# Reading an antibody interface, swap by swap

The starting design was an antibody Fv whose loops lay across several strands and an adjoining loop of its target, a secretion system C-terminal sorting domain-containing protein from a Cytophagales bacterium. Every structure and outcome here reflects a computed view of the interface, not a laboratory measurement.

Target: MFRGQEQPLDNDFDRELTLYPNPARDQITLKSNSPLTSVQIIDPTGREIKAWTVEDTEVSLNIAALKPGTYWVRSQDVKGEPSVRTLIVE

Starting design: VH: EVQLVESGGGLIQPGGSLRLSCSASEFTFGDSNMTWVRQAPGKGLEWVSIILLSEFTAYADSVKGRFSISRDDSRNTLYLQMNSLRAEDTAVYYCARVYLEKGEDGIDIILDIWGQGTMVTVSS VL: QSALTQPPSASGSPGQSVTISCTGTRSDLRNLASVSWYQQHPGKAPKLIISEVSKRPSGVPARFSGSKSGNRASLTVSGLQTEDEADYYCSSHVIDEPKSVFGTGTKVTVL

This is the structural model for those sequences.
């Protein structure tokens, strides 16, 4: 687990998920208290347009193929708990 | 005409289970996001659960872990499995079609077609 | 406290205008960047009247209009008619999640 200046462990949030940068252009990073197992990008029609299988509490994802727009980023952790964040792509 | 029809409501004791169905007609169900909304007698509307075309599901905190939303596109039917029912779950349950629209800084959620509801009563 | 607060009631005579407020103070509601309004007659399902603050779906009379300033949205029913007597709910959603929130509801009475 990387422990820089991103989300500290002494934060009292259970399952806190951080997504940055936002807005983004070609790459995003997800940080979570629990190891993530999957990430998917959902477009404004509610459809999955991209997905990854992952195995870390911090993951960097290439989104360079996404058109500018607004998306949801859904992740699941090792316990199957979902989290969602809004992503704006420039 | 485009319609949503809920069924499966009834009287159940606390701790019991029910499955609600929502049958869709005259629109392409497999292209639609769907939601459940409930209304306790004499009270306001409360969002319950949503299912997206990506198969992502979300739940209100009050029902999380007890309710499960699902869909069968071959039957044009949305389901709500309700377990461990409580008196507080007593309500008319509506299904609704979700229209998603790109908004100013996010995705807007709009409930553009509603069913007529089915009544669930949880009482000893 | 409800996340979206509406007055419990409003009234007007036929031909008058009624304005219903919807105030959202929670930070996770995007300062009401997106607001929908639903009309519900007694014993009936809700019906979408306004989406995205001010857009009327096809078939909704032009006397219904919506607006927003800051964390307060408004529905105005001008030229009030007897069939406008109903409950009205605003709705918005959580900033990062596909979760909806409804207002407390306003009963409109036509005198």

Numbering is sequential along each chain rather than by an antibody scheme. Binder residues are marked heavy or light; all others belong to the target.

Heavy Leu52, Leu100, Ile107 and Ile109 gathered with light Pro98 around target Trp72. Along the target loop, heavy Asn33 hydrogen-bonded to the Thr45 backbone, heavy Leu53 and Ser54 bonded to the Gly46 backbone, and heavy Asp31 formed a salt bridge with Arg47. Light Asp96 hydrogen-bonded to target Thr86.

## 1. Heavy Ala58Phe/Gly103Val

Neither original residue, in CDR-H2 and CDR-H3 respectively, touched the target consistently. With both swaps in place, the target was predicted to be engaged better than by the starting design, and this candidate became the current lead. Heavy Phe58 rested on Val84, while heavy Val103 only grazed Thr70. Added nonpolar contact may have helped, though neither swap was tested alone.

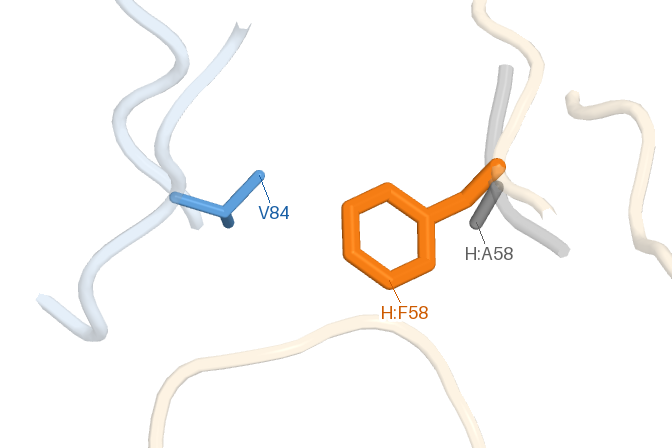
Heavy Ala58Phe beside target Val84, with the old side chain gray, the new one orange and the target's residues blue. Dashes in these pictures mark polar contacts in a single prediction; the text goes by what most predictions agree on, which may be fewer bonds.

## 2. Heavy Gly30Ser

This CDR-H1 glycine had only brushed Arg47. With serine engineered in, the target was expected to find the binder an unchanged partner, so the current lead stayed. Serine made no lasting contact, suggesting a peripheral position.

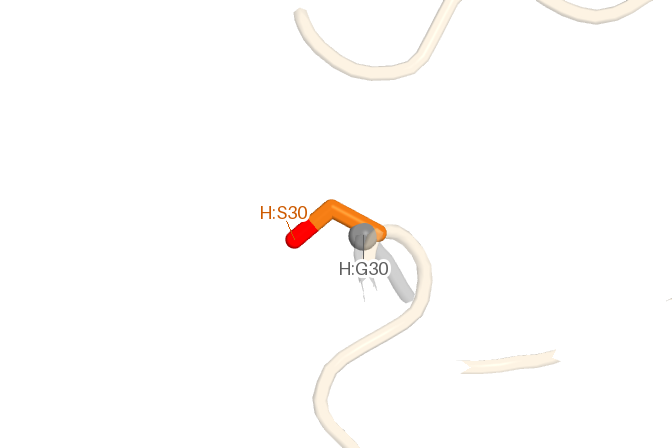
Heavy Gly30Ser, with no target residue near enough to draw.

## 3. Heavy Lys102Glu/Gly106Asp

In CDR-H3, the lysine had leaned on Thr70, and the glycine had skimmed Thr70 and Thr86. The predicted effect was stronger binding, and both swaps were carried forward. Heavy Glu102 touched Pro44 as well as Thr70, heavy Asp106 hydrogen-bonded to Thr86, and heavy Asp105 reached Ile88. Together these gains apparently outweighed small losses in the light chain, including a backbone hydrogen bond from light Asp96.

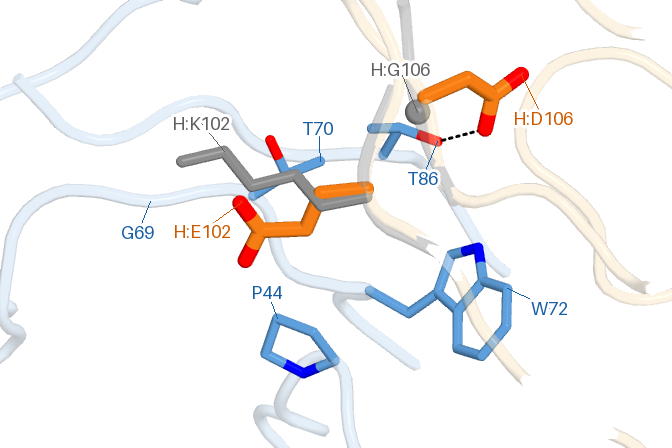
Heavy Lys102Glu/Gly106Asp with target Pro44, Thr70 and Thr86.

## 4. Heavy Ile107Arg

This CDR-H3 isoleucine had nestled against Thr70, Tyr71 and Trp72. For the arginine variant, expected binding was far weaker than the current lead's. Arginine still touched both aromatic residues and bonded to the Tyr71 backbone, but the binder shifted and heavy Leu100 lost Pro44. A long, charged side chain probably fitted poorly on this largely nonpolar patch.

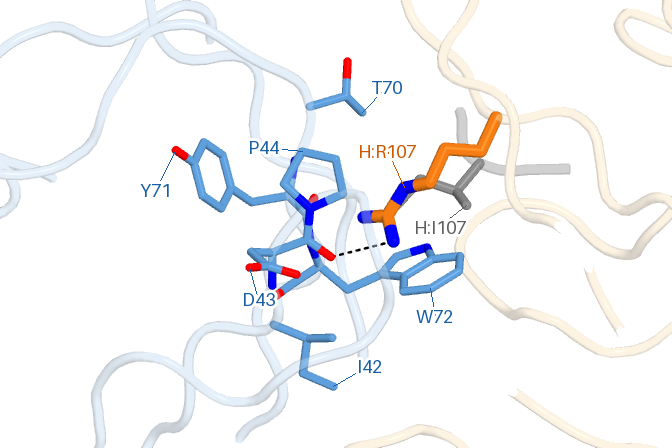
Heavy Ile107Arg among target Pro44, Thr70, Tyr71 and Trp72.

## 5. Heavy Ser54Asn/Glu102Gln

The CDR-H2 serine had bonded to the Gly46 backbone and touched Arg47 and Glu48; the glutamate had contacted Pro44 and Thr70. Checked in silico, the pair looked like a downgrade and was dropped. Heavy Gln102 gained a hydrogen bond to the Thr70 backbone, while heavy Asn54 traded the Gly46 bonds for one to the Glu48 backbone. That trade may have been costly, but the two effects could not be separated.

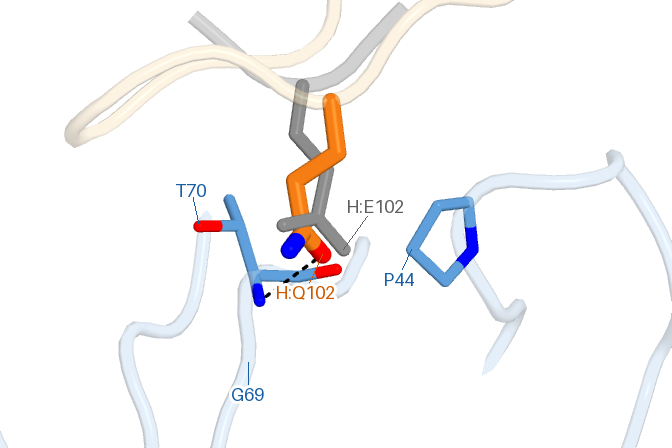
Heavy Glu102Gln with target Pro44, Gly69 and Thr70.

## 6. Heavy Ile107Glu

Glutamate replaced the isoleucine lying on Thr70, Tyr71 and Trp72. With it in place, modelled engagement was far worse than the current lead's, and no reliable binding arrangement emerged. Since both charges had now fared badly, the position seemed to need a hydrophobic side chain.

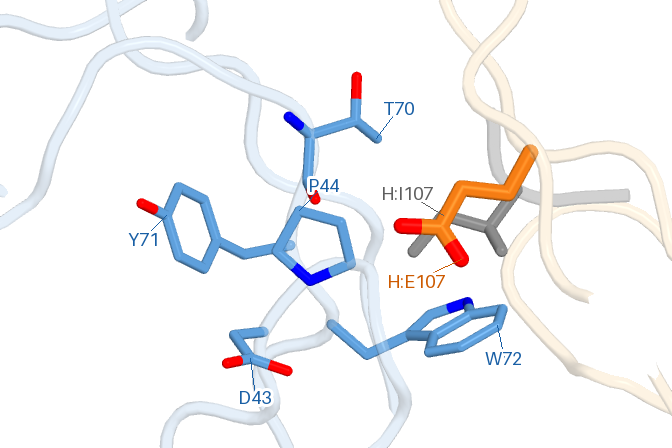
Heavy Ile107Glu near target Pro44, Thr70, Tyr71 and Trp72.

## 7. Heavy Asp105Phe

This CDR-H3 aspartate had rested against Ile88. The target was predicted to find the phenylalanine version much the same partner, and aspartate stayed. The ring also touched Ile88, and light Asp96 gained a salt bridge with Arg15. Similar outcomes for such different side chains suggested a tolerant position.

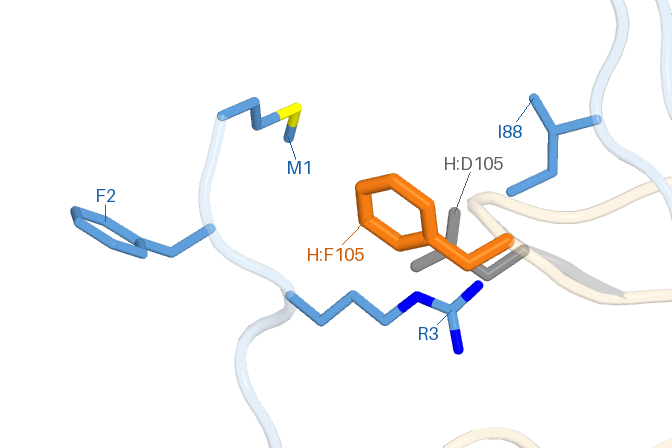
Heavy Asp105Phe with target Met1, Phe2, Arg3 and Ile88.

## 8. Heavy Ser54Lys

The serine had held Gly46 through both its backbone and its hydroxyl. The computed effect of lysine was much weaker binding. Lysine found no stable contact, the binder moved, heavy Leu53 lost its Gly46 bond, and heavy Asp31 lost its salt bridge. The long side chain probably could not fit where serine had tucked against the loop.

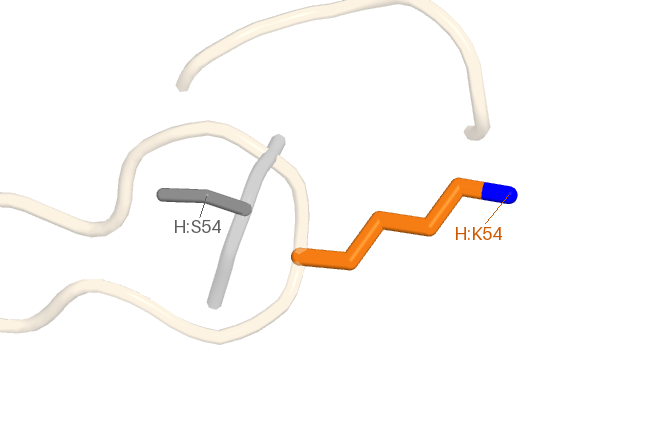
Heavy Ser54Lys, with the old binder laid onto the new pose and no target residue near enough to draw.

## 9. Heavy Phe58Ala/light Glu97Gln

The phenylalanine had covered Val84, while the CDR-L3 glutamate had grazed Trp72 and Val84. Expected binding was on par with the current lead's, so neither swap was kept. Heavy Ala58 lost contact, but light Gln97 bonded to the Val84 backbone, and heavy Phe56 and light Pro98 closed onto that valine. These neighbours may have compensated for the missing ring.

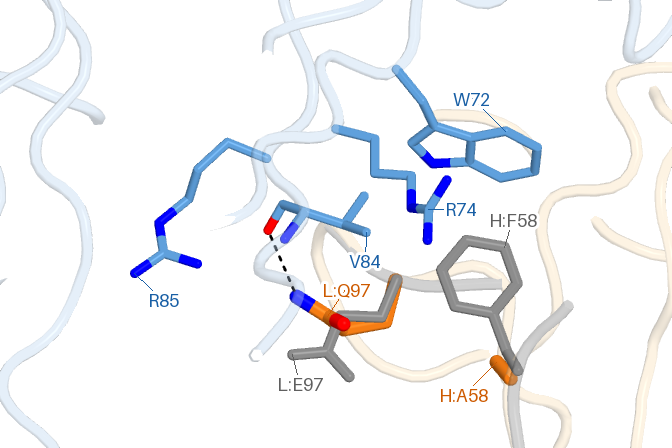
Heavy Phe58Ala/light Glu97Gln with target Trp72, Arg74, Val84 and Arg85.

## 10. Heavy Asn33Ser/Ile107Gly

The CDR-H1 asparagine had bonded to the Thr45 backbone, and the isoleucine had spanned Thr70 to Trp72. In silico, this looked like a large downgrade, and the binder could not be placed with confidence. Removing the hydrophobic side chain was a plausible cause, although shortening the asparagine may have contributed.

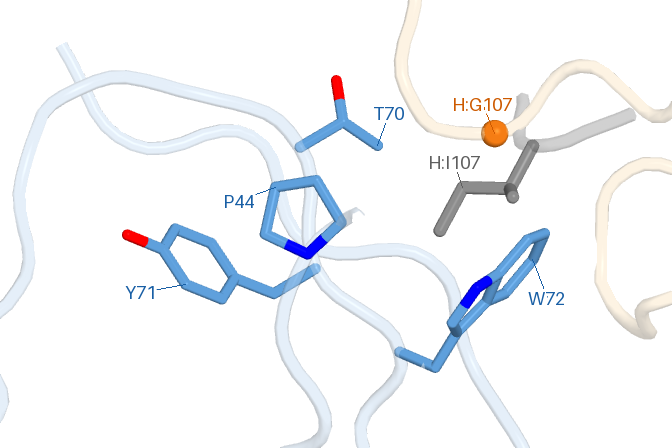
Heavy Ile107Gly with target Pro44, Thr70, Tyr71 and Trp72.

## 11. Heavy Asn33Arg/Ser54Asn

The original residues had gripped the target backbone at Thr45 and Gly46. With both swapped, predicted engagement was far worse than the current lead's. Heavy Arg33 kept the Thr45 bond, but heavy Asn54 again switched to Glu48. The Arg47 salt bridge disappeared, heavy Leu52 left Ile42, and heavy Leu100 left Pro44. Two larger side chains may have crowded the loop.

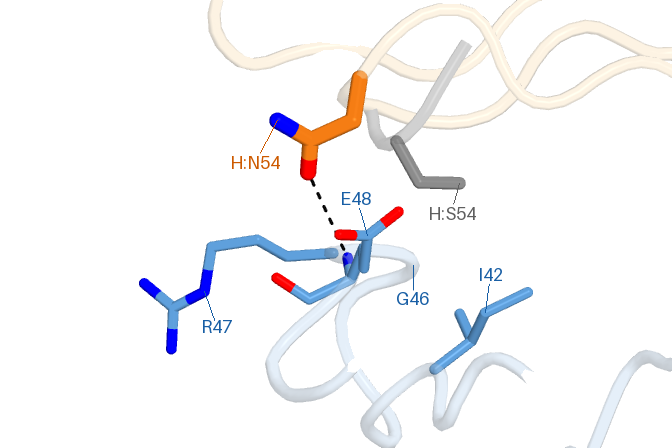
Heavy Ser54Asn with target Ile42, Gly46, Arg47 and Glu48.

## 12. Light Pro98Asp

This CDR-L3 proline had sat against Trp72. With aspartate engineered in, the target was expected to find a far looser partner. Aspartate left Trp72 and scarcely reached Val84, while light Asp96 lost a hydrogen bond to Thr86. A carboxylate is costly to strip of water, which probably made it a poor match for this nonpolar surface.

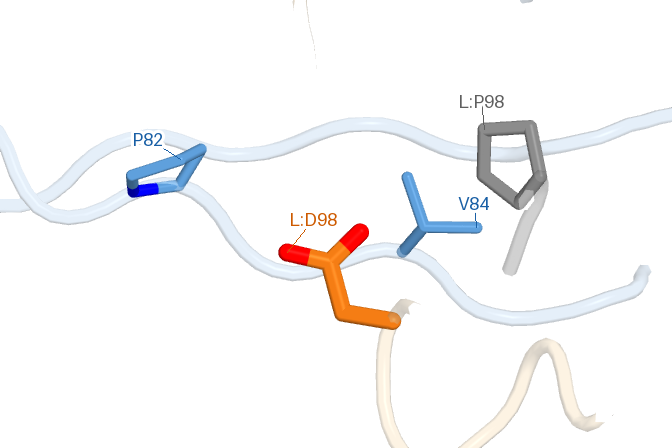
Light Pro98Asp near target Pro82 and Val84, with the old binder laid onto the new pose.

## 13. Heavy Leu53Glu/Ser54Glu

Both CDR-H2 residues had bonded to Gly46 and touched Arg47. The predicted effect was much weaker binding. The binder shifted, heavy Glu53 retained only contact with Arg47, and heavy Glu54 had no steady partner. Placing acids near an arginine apparently could not replace the backbone hydrogen bonds.

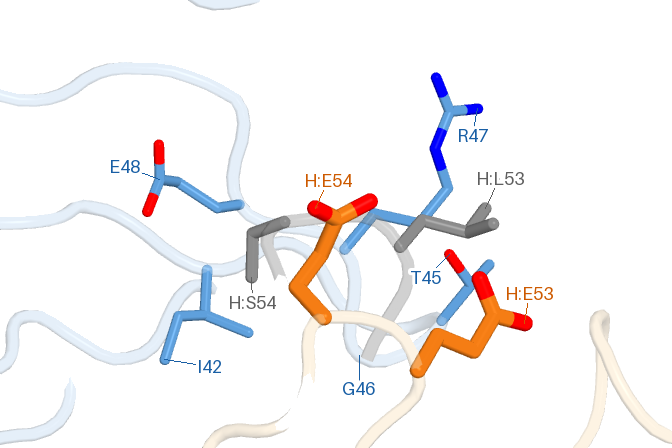
Heavy Leu53Glu/Ser54Glu with target Gly46, Arg47 and Glu48.

## 14. Light Pro98Val

Valine replaced the proline that had rested on Trp72. For this variant, expected binding was stronger than the current lead's, and it took over. Light Val98 touched both Trp72 and Val84. Nearby, heavy Ile107 reached Pro44, heavy Ile109 met Trp72, and light Ile95 met Thr86. Unlike aspartate, a compact, branched hydrocarbon seemed to fill this space and help its neighbours settle.

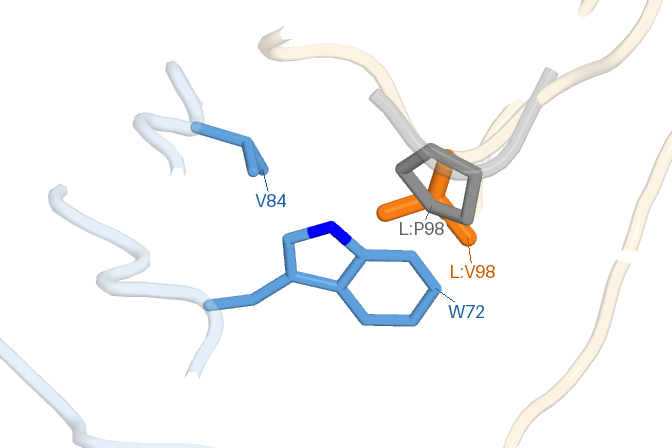
Light Pro98Val with target Trp72 and Val84.

## 15. Heavy Ser54Arg/light Val98Gln

The serine had bonded to Gly46, and the valine had bridged Trp72 and Val84. Checked computationally, the pair looked like a severe downgrade, with no trustworthy placement on the target. Bulk at the loop and polarity beside the tryptophan were both plausible causes, but there were no contacts to distinguish them.

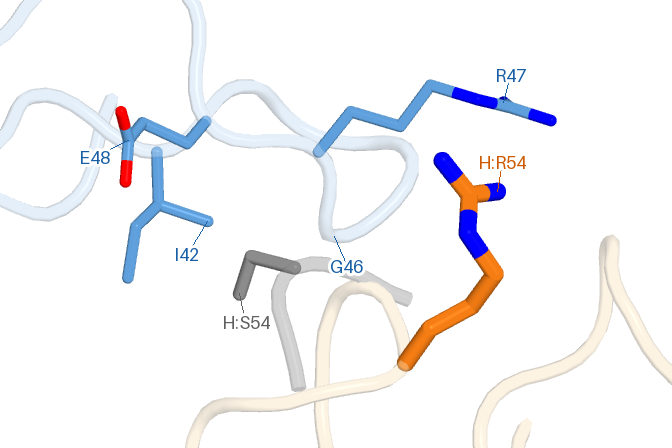
Heavy Ser54Arg laid onto the earlier design's pose, near target Ile42, Gly46, Arg47 and Glu48.

## 16. Heavy Ile107Glu/light Val98Tyr

Both original side chains had touched Trp72, with the isoleucine also covering Pro44, Thr70 and Tyr71. With these swaps in place, computed engagement was far worse than the current lead's, and the binder's position was uncertain. Glutamate alone had already done comparable harm, so tyrosine's own effect remained unknown.

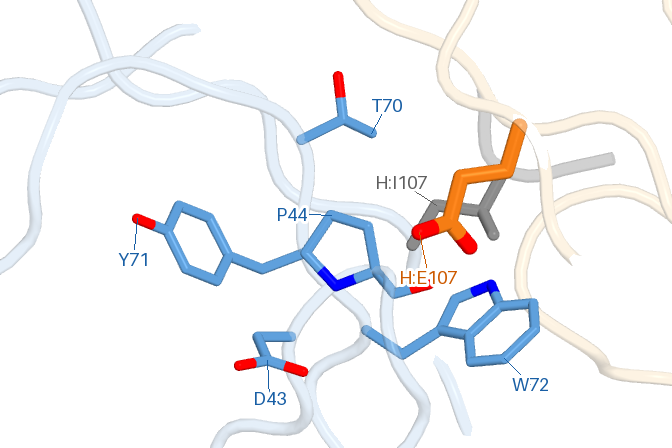
Heavy Ile107Glu laid onto the earlier design's pose, near target Pro44, Thr70, Tyr71 and Trp72.

## 17. Heavy Leu52Arg

This CDR-H2 leucine had lain against Ile42 and Trp72. The target was predicted to find the arginine version a much looser partner. Arginine kept Trp72 but lost Ile42, heavy Leu53 lost its Gly46 bond, and heavy Ser54 left Arg47. Extra length and charge at a nonpolar site probably disturbed the neighbouring grip on the loop.

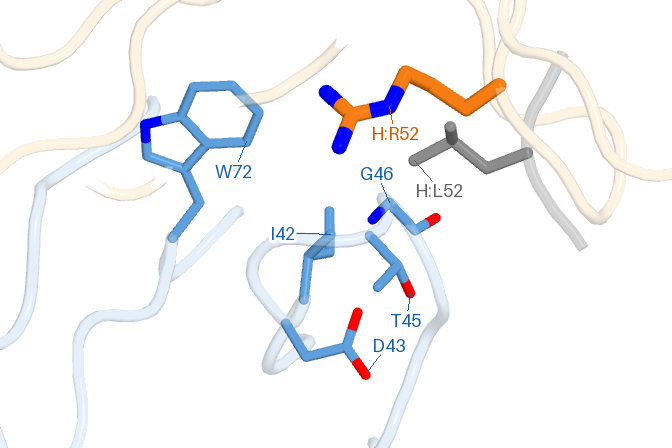
Heavy Leu52Arg with target Ile42, Gly46 and Trp72.

## What this target wants

The best design was candidate 14, predicted to bind far better than the start. It carried heavy Ala58Phe/Lys102Glu/Gly103Val/Gly106Asp and light Pro98Val.

Final design: VH: EVQLVESGGGLIQPGGSLRLSCSASEFTFGDSNMTWVRQAPGKGLEWVSIILLSEFTFYADSVKGRFSISRDDSRNTLYLQMNSLRAEDTAVYYCARVYLEEVEDDIDIILDIWGQGTMVTVSS VL: QSALTQPPSASGSPGQSVTISCTGTRSDLRNLASVSWYQQHPGKAPKLIISEVSKRPSGVPARFSGSKSGNRASLTVSGLQTEDEADYYCSSHVIDEVKSVFGTGTKVTVL

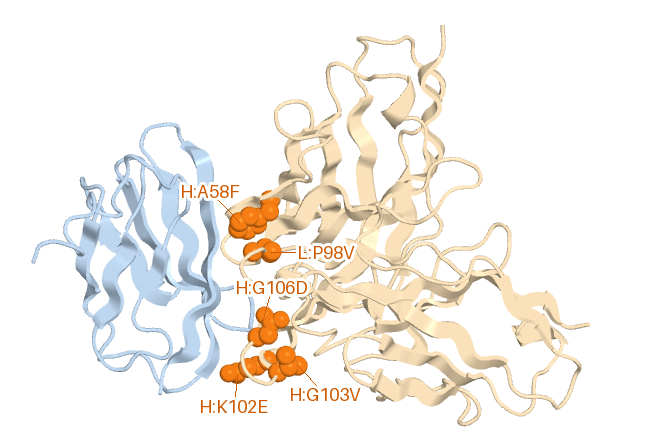
The final complex, with the target pale blue, the binder pale orange and side chains that differ from the start as orange spheres.

The predictions favored aliphatic side chains around target Trp72: leucine at heavy 52, isoleucine at heavy 107 and valine at light 98, alongside heavy Leu100 and Ile109. At the target loop they favored a small serine at heavy 54, sharing the Gly46 backbone with heavy Leu53, while heavy Asn33 held Thr45 and heavy Asp31 paired with Arg47. Heavy Glu102 and Asp106 were favored as a pair, with the glutamate hydrogen-bonding to Thr70 in the final model. Heavy 30 and 105 each tolerated the swap tried.

The predictions argued against charge at heavy 52, heavy 107 or light 98, and against larger side chains at heavy 54, where every candidate that replaced serine fared worse.